Engineer: The target is the bacterial small ribosomal subunit protein bS16, with this sequence: MATVIRLTRVGRKKKPFYRIVVTDSRKRRDGGWIESIGYYNPLNPDFKNINKERLDYWIGVGAKMSDRVKEITK

The starting minibinder is: HELEKRRRALRESAYDAFEELQDAYEKAEKKGLYEKFKRSMYRIFVLIYMMFEEIDHKGNFDEAEKILKEIRKDLKKLIKEIKNS

The predicted pose of the binder on its target:
């Protein structure tokens, strides 16, 4: 079982923003996630946040971050 | 069906608010005022995010409407302040 931390789009395609979510990599992308731990607005990169406590927990139990999430959390 | 219509209407309102915020950001940038209004814009963005969480995750449409009223009040103030600066 592989748990991943990835972005899901919330806004419209031309003006998107994203949730940062923990999900099972084997689940469908139909809105099912285990936990929402943050947000990211690519049009205004200062407008991001991730719950560090929840991030550290999920990393500690073996979750893997997508490349986009790794870049955001630097 | 009526809950679905309410959900869609609230989602459209949240999208519209987000687009208004992005327009305000662009106007502040053009005037060189981004740093002055950055915190206000960020607060409004967080409210919009919370509104989507109420709509999409919690299904609490009454709370989403309360947040929307706050968003609209704060956006109106922000837009006016950017215009007057």
């Amino acid at each position: 079982m592989a748990t991943v931390i990835r972005l899901t789009r919330v806004g419209r395609k031309k003006k998107p923003f994203y949730r940062i979510v923990v999900t099972d990599s084997r689940k469908r992308r139909d809105g099912g996630w285990i936990e929402s731990i943050g947000y990211y607005n690519p049009l205004n990169p200062d407008f991001k946040n991730i719950n560090k406590e929840r991030l550290d927990y999920w990393i500690g139990v073996g979750a893997k971050m997508s490349d986009r999430v790794k870049e955001i959390t630097k | 069906h009526e809950l679905e219509k309410r959900r869609r209407a609230l989602r459209e309102s949240a999208y519209d608010a987000f687009e208004e915020l992005q327009d305000a950001y662009e106007k502040a940038e053009k005037k060189g005022l981004y740093e002055k209004f950055k915190r206000s814009m960020y607060r409004i963005f967080v409210l919009i995010y919370m509104m989507f969480e109420e709509i999409d995750h919690k299904g609490n449409f009454d709370e989403a409407e309360k947040i929307l009223k706050e968003i609209r009040k704060d956006l109106k103030k922000l837009i006016k302040e950017i215009k007057n600066s």

Analyst: Every structure and outcome here comes from computational prediction, with no binding measured.

Engineer: In the first trial, what's the likely effect of aspartate in place of Glu19 and leucine in place of Tyr49 in the binder?

Analyst: Likely a loss in binding against the parent, the best design so far. Glu19 forms a salt bridge with the target's Arg12, while Tyr49 lies against its Phe17 and Tyr39 and hydrogen-bonds to its Ser36. The variant has no reliable placement, so neither swap can be singled out.

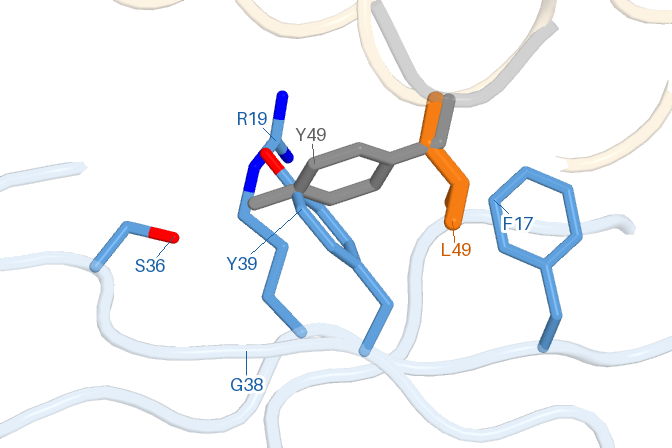
Leucine in place of Tyr49 near target Phe17, Ser36 and Tyr39, with the old side chain gray, the new one orange and target residues blue. Dashes in these pictures mark polar contacts in a single prediction; only those that persist from model to model count as bonds in the text.

Engineer: Is it correct to say that leucine in place of Tyr49, with glutamate in place of Lys83, outperforms the parent?

Analyst: No, it is predicted to underperform. Leucine still meets the target's Phe17 and Tyr39 but has no hydroxyl for Ser36, and the binder's Glu53 loses its salt bridge to target Arg19. Position 83, in the third helix, makes no lasting contact either way. The lost polar links may explain the drop.

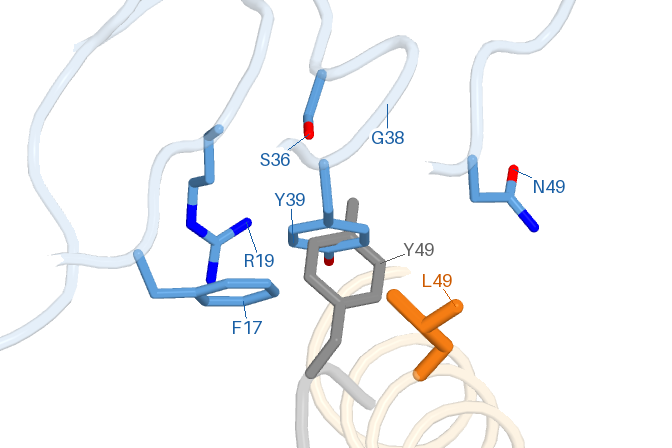
Leucine in place of Tyr49, with target Phe17, Ser36, Tyr39 and Asn49.

Engineer: Comment on whether lysine in place of Phe18, with leucine in place of Phe45, favours binding.

Analyst: It strongly disfavours binding in the prediction. These rings, from the first and second helices, both rest on the target's Phe17 and Asn41, and Phe45 also reaches its Tyr39 and Phe47. No dependable complex emerges. Removing both rings and adding positive charge near target Lys15 plausibly disrupts the centre of the interface.

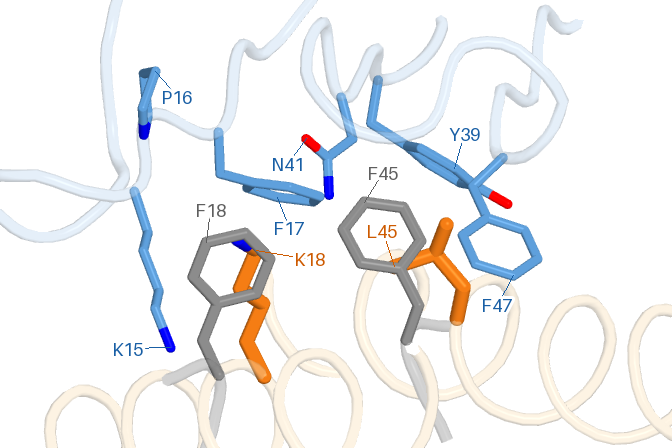
Lysine in place of Phe18 and leucine in place of Phe45, with target Lys15, Phe17, Tyr39 and Phe47.

Engineer: With threonine in place of Tyr34 and serine in place of Tyr42, is the variant predicted to be the better binder?

Analyst: No, predicted worse. On the second helix, Tyr34 hydrogen-bonds to the target's Asn44 and Asp46, and Tyr42 engages its Tyr39 and Phe47. Both replacements keep a hydroxyl but probably lack the reach, though the binding arrangement is too uncertain to tell.

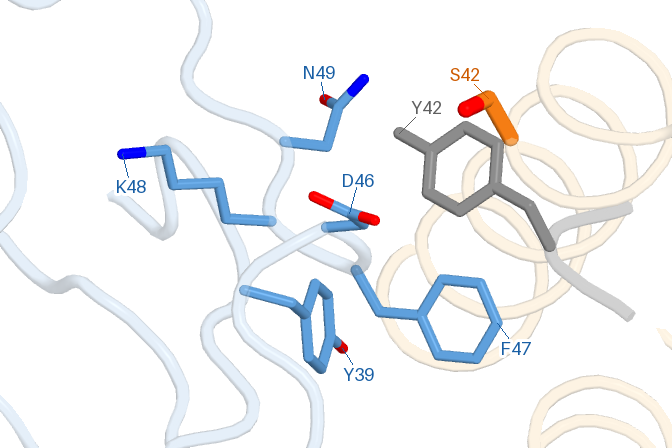
Serine in place of Tyr42, near target Tyr39 and Phe47.

Engineer: Do valine in place of Tyr15, aspartate in place of Glu19 and methionine in place of Gln22 make a better binder?

Analyst: No, a poorer one, as modelled. Valine touches the target's Val10 but loses tyrosine's hydrogen bond to that backbone. Aspartate keeps the bridge to target Arg12. Methionine trades a hydrogen bond with target Asn41 for packing there and on Lys15 and Leu43. The binder's Phe45 also slips off target Tyr39 and Asn41, so the cost may be shared.

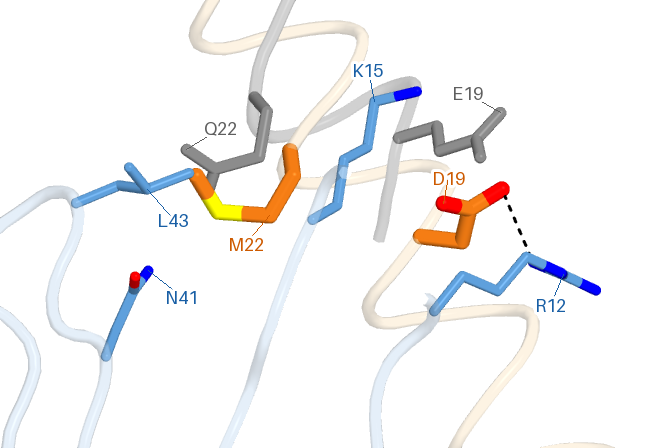
Methionine in place of Gln22 and aspartate in place of Glu19, with target Arg12, Lys15, Asn41 and Leu43.

Engineer: What's the likely effect of aspartate in place of Glu12 and leucine in place of Tyr15?

Analyst: Likely no real change, and the parent stays. The shorter acid still pairs with the target's Arg12, and leucine still covers its Gly11 and Arg12. The hydrogen bond to the target's Val10 backbone disappears, which suggests it is dispensable.

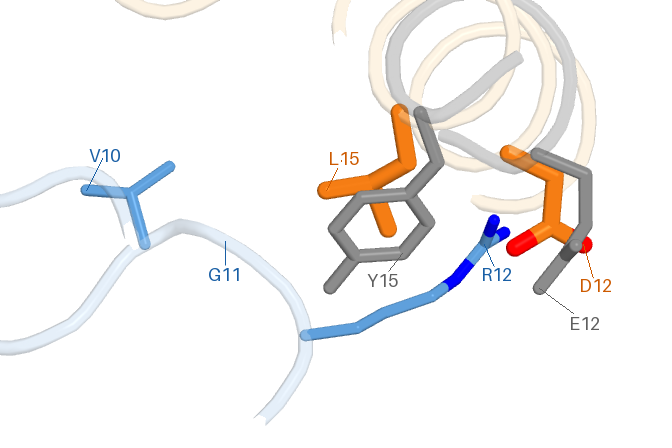
Aspartate in place of Glu12 and leucine in place of Tyr15, with target Val10, Gly11 and Arg12.

Engineer: Does aspartate in place of Tyr34, with leucine in place of Phe45, outperform the parent?

Analyst: It is computed to underperform, and its position on the target is unresolved. Aspartate puts negative charge where tyrosine bonds to the target's Asp46, and leucine offers less surface to its Phe17, Tyr39 and Phe47. Either could be responsible.

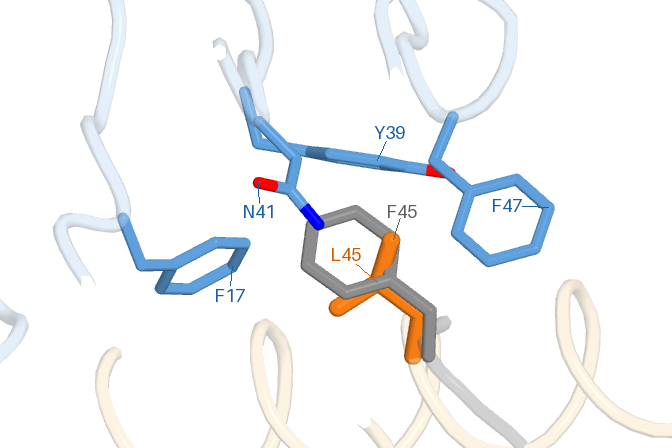
Leucine in place of Phe45, with target Phe17, Tyr39, Asn41 and Phe47.

Engineer: Comment on tryptophan in place of Glu12 with leucine in place of Phe18.

Analyst: The pair heavily disfavours predicted binding. Tryptophan cannot keep the salt bridge to the target's Arg12, and leucine removes the flat ring lying along its Lys15, Pro16 and Phe17. With no trustworthy complex, I can't separate them, but both large drops so far involve losing the ring at binder position 18.

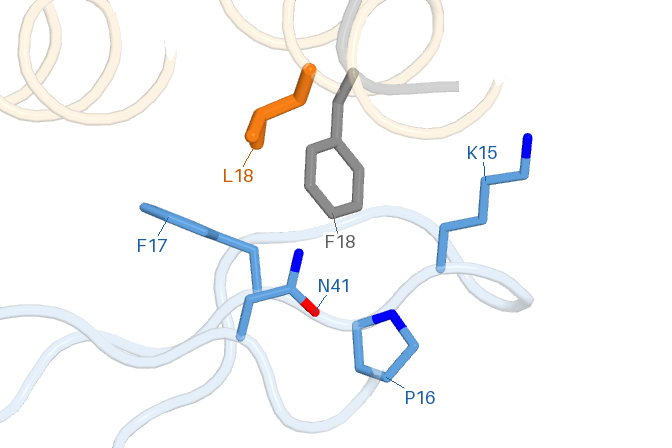
Leucine in place of Phe18, with target Lys15, Pro16, Phe17 and Asn41.

Engineer: Is the variant with methionine in place of Tyr15 and proline in place of Lys38 predicted to be the better binder?

Analyst: No, predicted worse, without a settled docking position. Lys38 forms a salt bridge with the target's Asp46; proline removes the charge and tends to distort helices. That seems likelier to matter than methionine beside target Arg12, since leucine appears tolerated there.

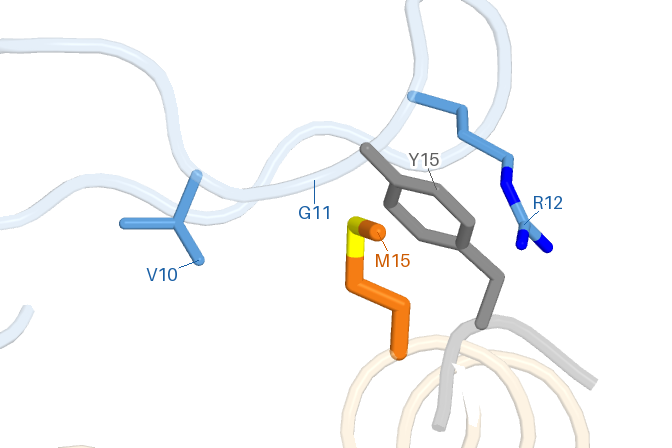
Methionine in place of Tyr15, with target Val10, Gly11 and Arg12.

Engineer: Do tryptophan in place of Tyr42, tryptophan in place of Phe45 and alanine in place of Glu53 give a better binder?

Analyst: No, a poorer one is expected. Two bulky rings a helical turn apart may crowd each other around the target's Tyr39 and Phe47, and alanine gives up the salt bridge to its Arg19. The model finds no convincing fit, so the cause stays open.

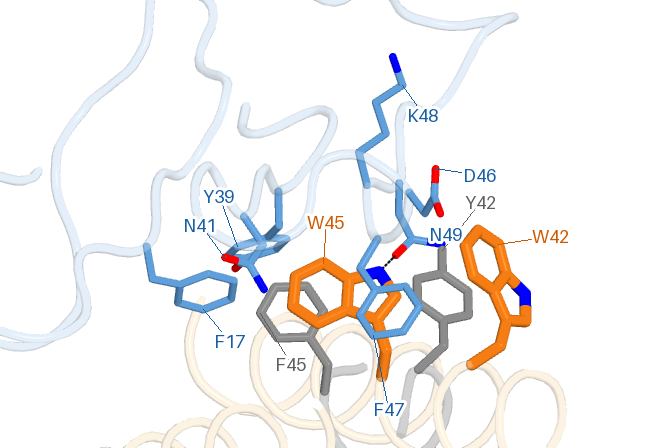
Tryptophan in place of both Tyr42 and Phe45, with target Phe17, Tyr39 and Phe47.

Engineer: What's the likely effect of tryptophan in place of Phe45, leucine in place of Tyr49 and valine in place of His57?

Analyst: Likely a gain in binding, and this becomes the parent. Tryptophan keeps phenylalanine's partners, adds the target's Tyr40 and hydrogen-bonds to its Asn49. Leucine lies against target Phe17, Tyr39 and Asn49, and the binder's Glu53 now bonds to Tyr39. Position 57 only grazes target Trp33, before and after. Tryptophan and leucine each appear in earlier weaker variants, so the combination may matter, perhaps with the smaller residue making room for the larger.

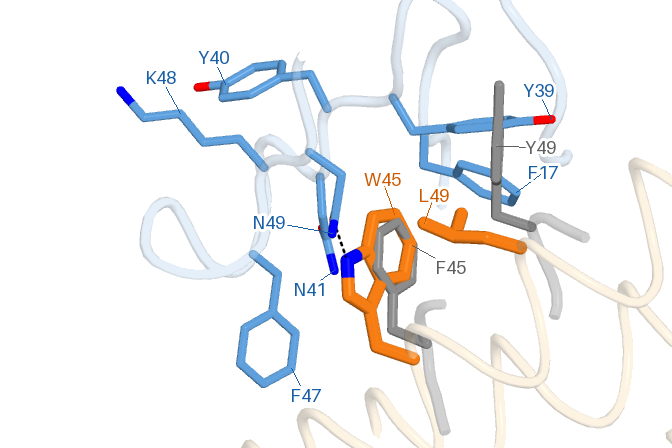
Tryptophan in place of Phe45 and leucine in place of Tyr49, with target Phe17, Tyr39, Tyr40, Phe47 and Asn49.

Engineer: Does valine in place of Tyr15, with leucine in place of Val46, outperform this parent?

Analyst: Yes, it is predicted to, and both swaps carry forward. Valine keeps only the contact with the target's Arg12, giving up Val10 and Gly11, while position 46 just brushes its Asn49 either way. The binder's Phe52 gains target Tyr39, but other contacts vanish, so they don't readily explain the gain.

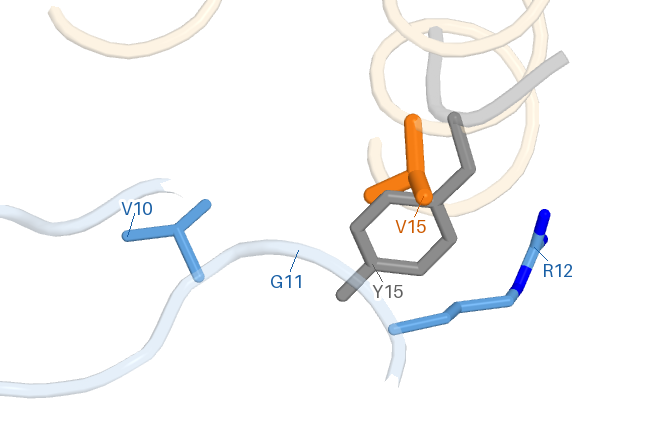
Valine in place of Tyr15, with target Val10, Gly11 and Arg12.

Engineer: Comment on whether leucine in place of Tyr42, with tyrosine in place of Val57, favours binding.

Analyst: It disfavours binding in the model. Leucine still meets the target's Phe47 but cannot make tyrosine's hydrogen bond to its Asn49. Position 57 rests on target Trp33 with either residue. The missing bond is a plausible cause, though the binder's Glu53 also stops packing against target Tyr39.

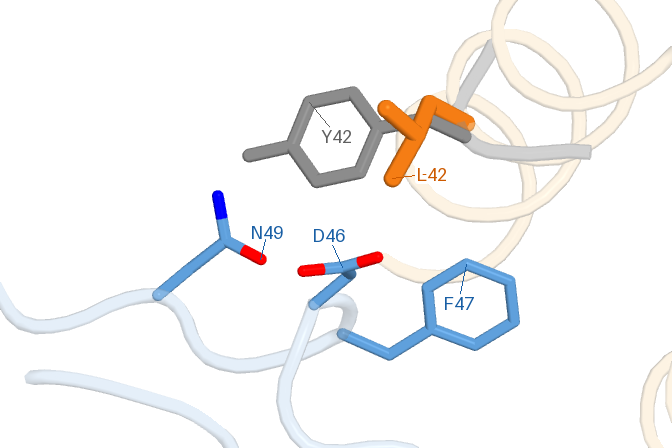
Leucine in place of Tyr42, with target Asp46, Phe47 and Asn49.

Engineer: With leucine in place of Val15, phenylalanine in place of Tyr42 and asparagine in place of Asp56, is the variant predicted to be better?

Analyst: No, predicted worse. Leucine meets the target's Arg12 as valine does. Phenylalanine keeps target Phe47 but loses the bond to Asn49, again pointing to the hydroxyl. However, neutral asparagine also forfeits the salt bridge to target Arg19, which could matter as much.

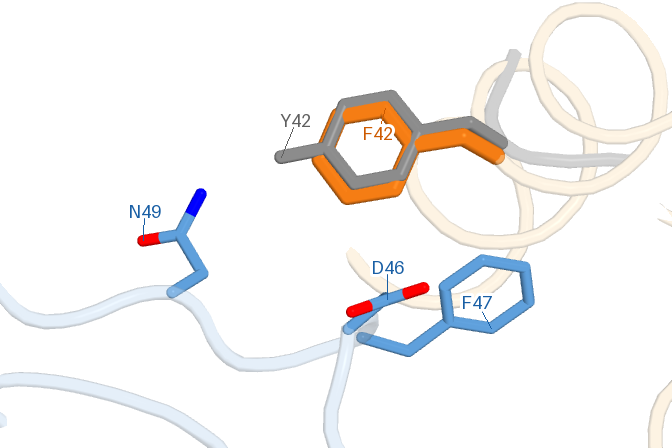
Phenylalanine in place of Tyr42, with target Asp46, Phe47 and Asn49.

Engineer: Does histidine in place of Phe18, with leucine in place of Phe52, make a better binder?

Analyst: Yes, the prediction is better, making it the new parent. Histidine gives up some packing but stays against the target's Phe17 and hydrogen-bonds to its Lys15 backbone. Unlike lysine or leucine there, it keeps a flat ring, which may be what that loop needs. Leu52 retains target Val10, Phe17 and Tyr39, and the binder's Tyr42 moves its hydrogen bond to the target's Lys48 backbone. Neither swap can take sole credit.

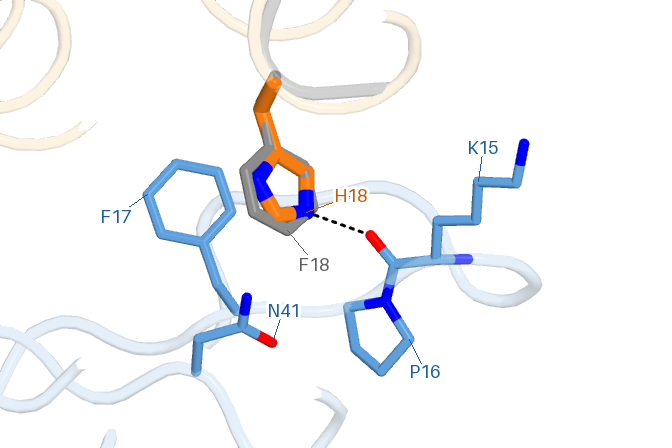
Histidine in place of Phe18, with target Lys15, Pro16, Phe17 and Asn41.

Engineer: What's the likely effect of tryptophan in place of Arg11, glutamine in place of Glu19 and arginine in place of Glu53?

Analyst: Likely a large loss in binding. Tryptophan replaces a positive charge near the target's Arg19 with packing there and on Val10. But glutamine reduces the salt bridge with target Arg12 to a hydrogen bond, and arginine loses the bridge to Arg19 and the bonds to Ser36 and Tyr39. Stripping two acids from opposite this basic surface probably outweighs the new packing.

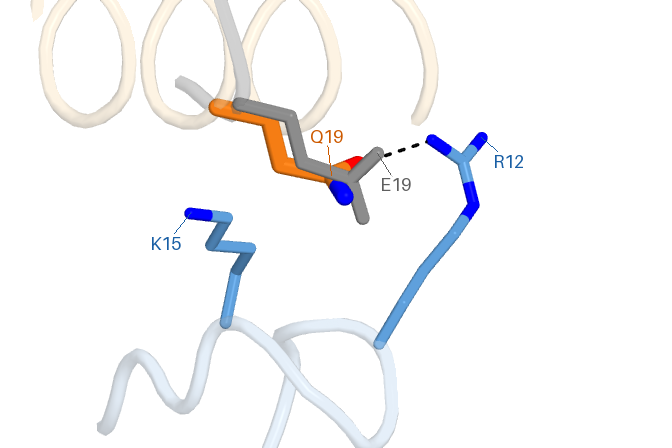
Glutamine in place of Glu19, with target Arg12 and Lys15.

Engineer: Which design is best overall?

Analyst: The parent from trial 15, predicted to bind far better than the start, with a confidently modelled interface. It carries Val15, His18, Trp45, Leu46, Leu49, Leu52 and Val57: HELEKRRRALRESAVDAHEELQDAYEKAEKKGLYEKFKRSMYRIWLLILMMLEEIDVKGNFDEAEKILKEIRKDLKKLIKEIKNS

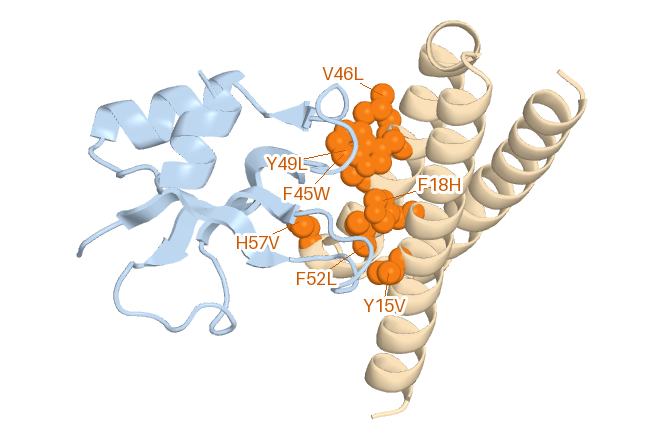
The final complex, with the target pale blue, the binder pale orange and side chains that differ from the start as orange spheres.

Engineer: What does this target want from a binder?

Analyst: The predictions favour a hydrophobic centre over the target's Phe17, Tyr39 and Phe47: tryptophan at binder position 45, leucines at 49 and 52, and a ring at 18, with histidine also bonding to the backbone. Position 15 can be small and nonpolar.

Around that centre, they favour the binder's Asp16, Glu19 and Asp23 facing target Arg12 and Lys15, and its Glu53 and Asp56 facing target Arg19. Binder Lys38 complements target Asp46, while Gln22, Tyr34 and Tyr42 supply hydrogen bonds along the target's stretch from Asn41 to Lys48.

They argue against removing those acids, losing the rings at 18 or 45, replacing either of those tyrosines, or putting proline in the second helix. Every trial combines swaps, so each single-position preference remains an inference.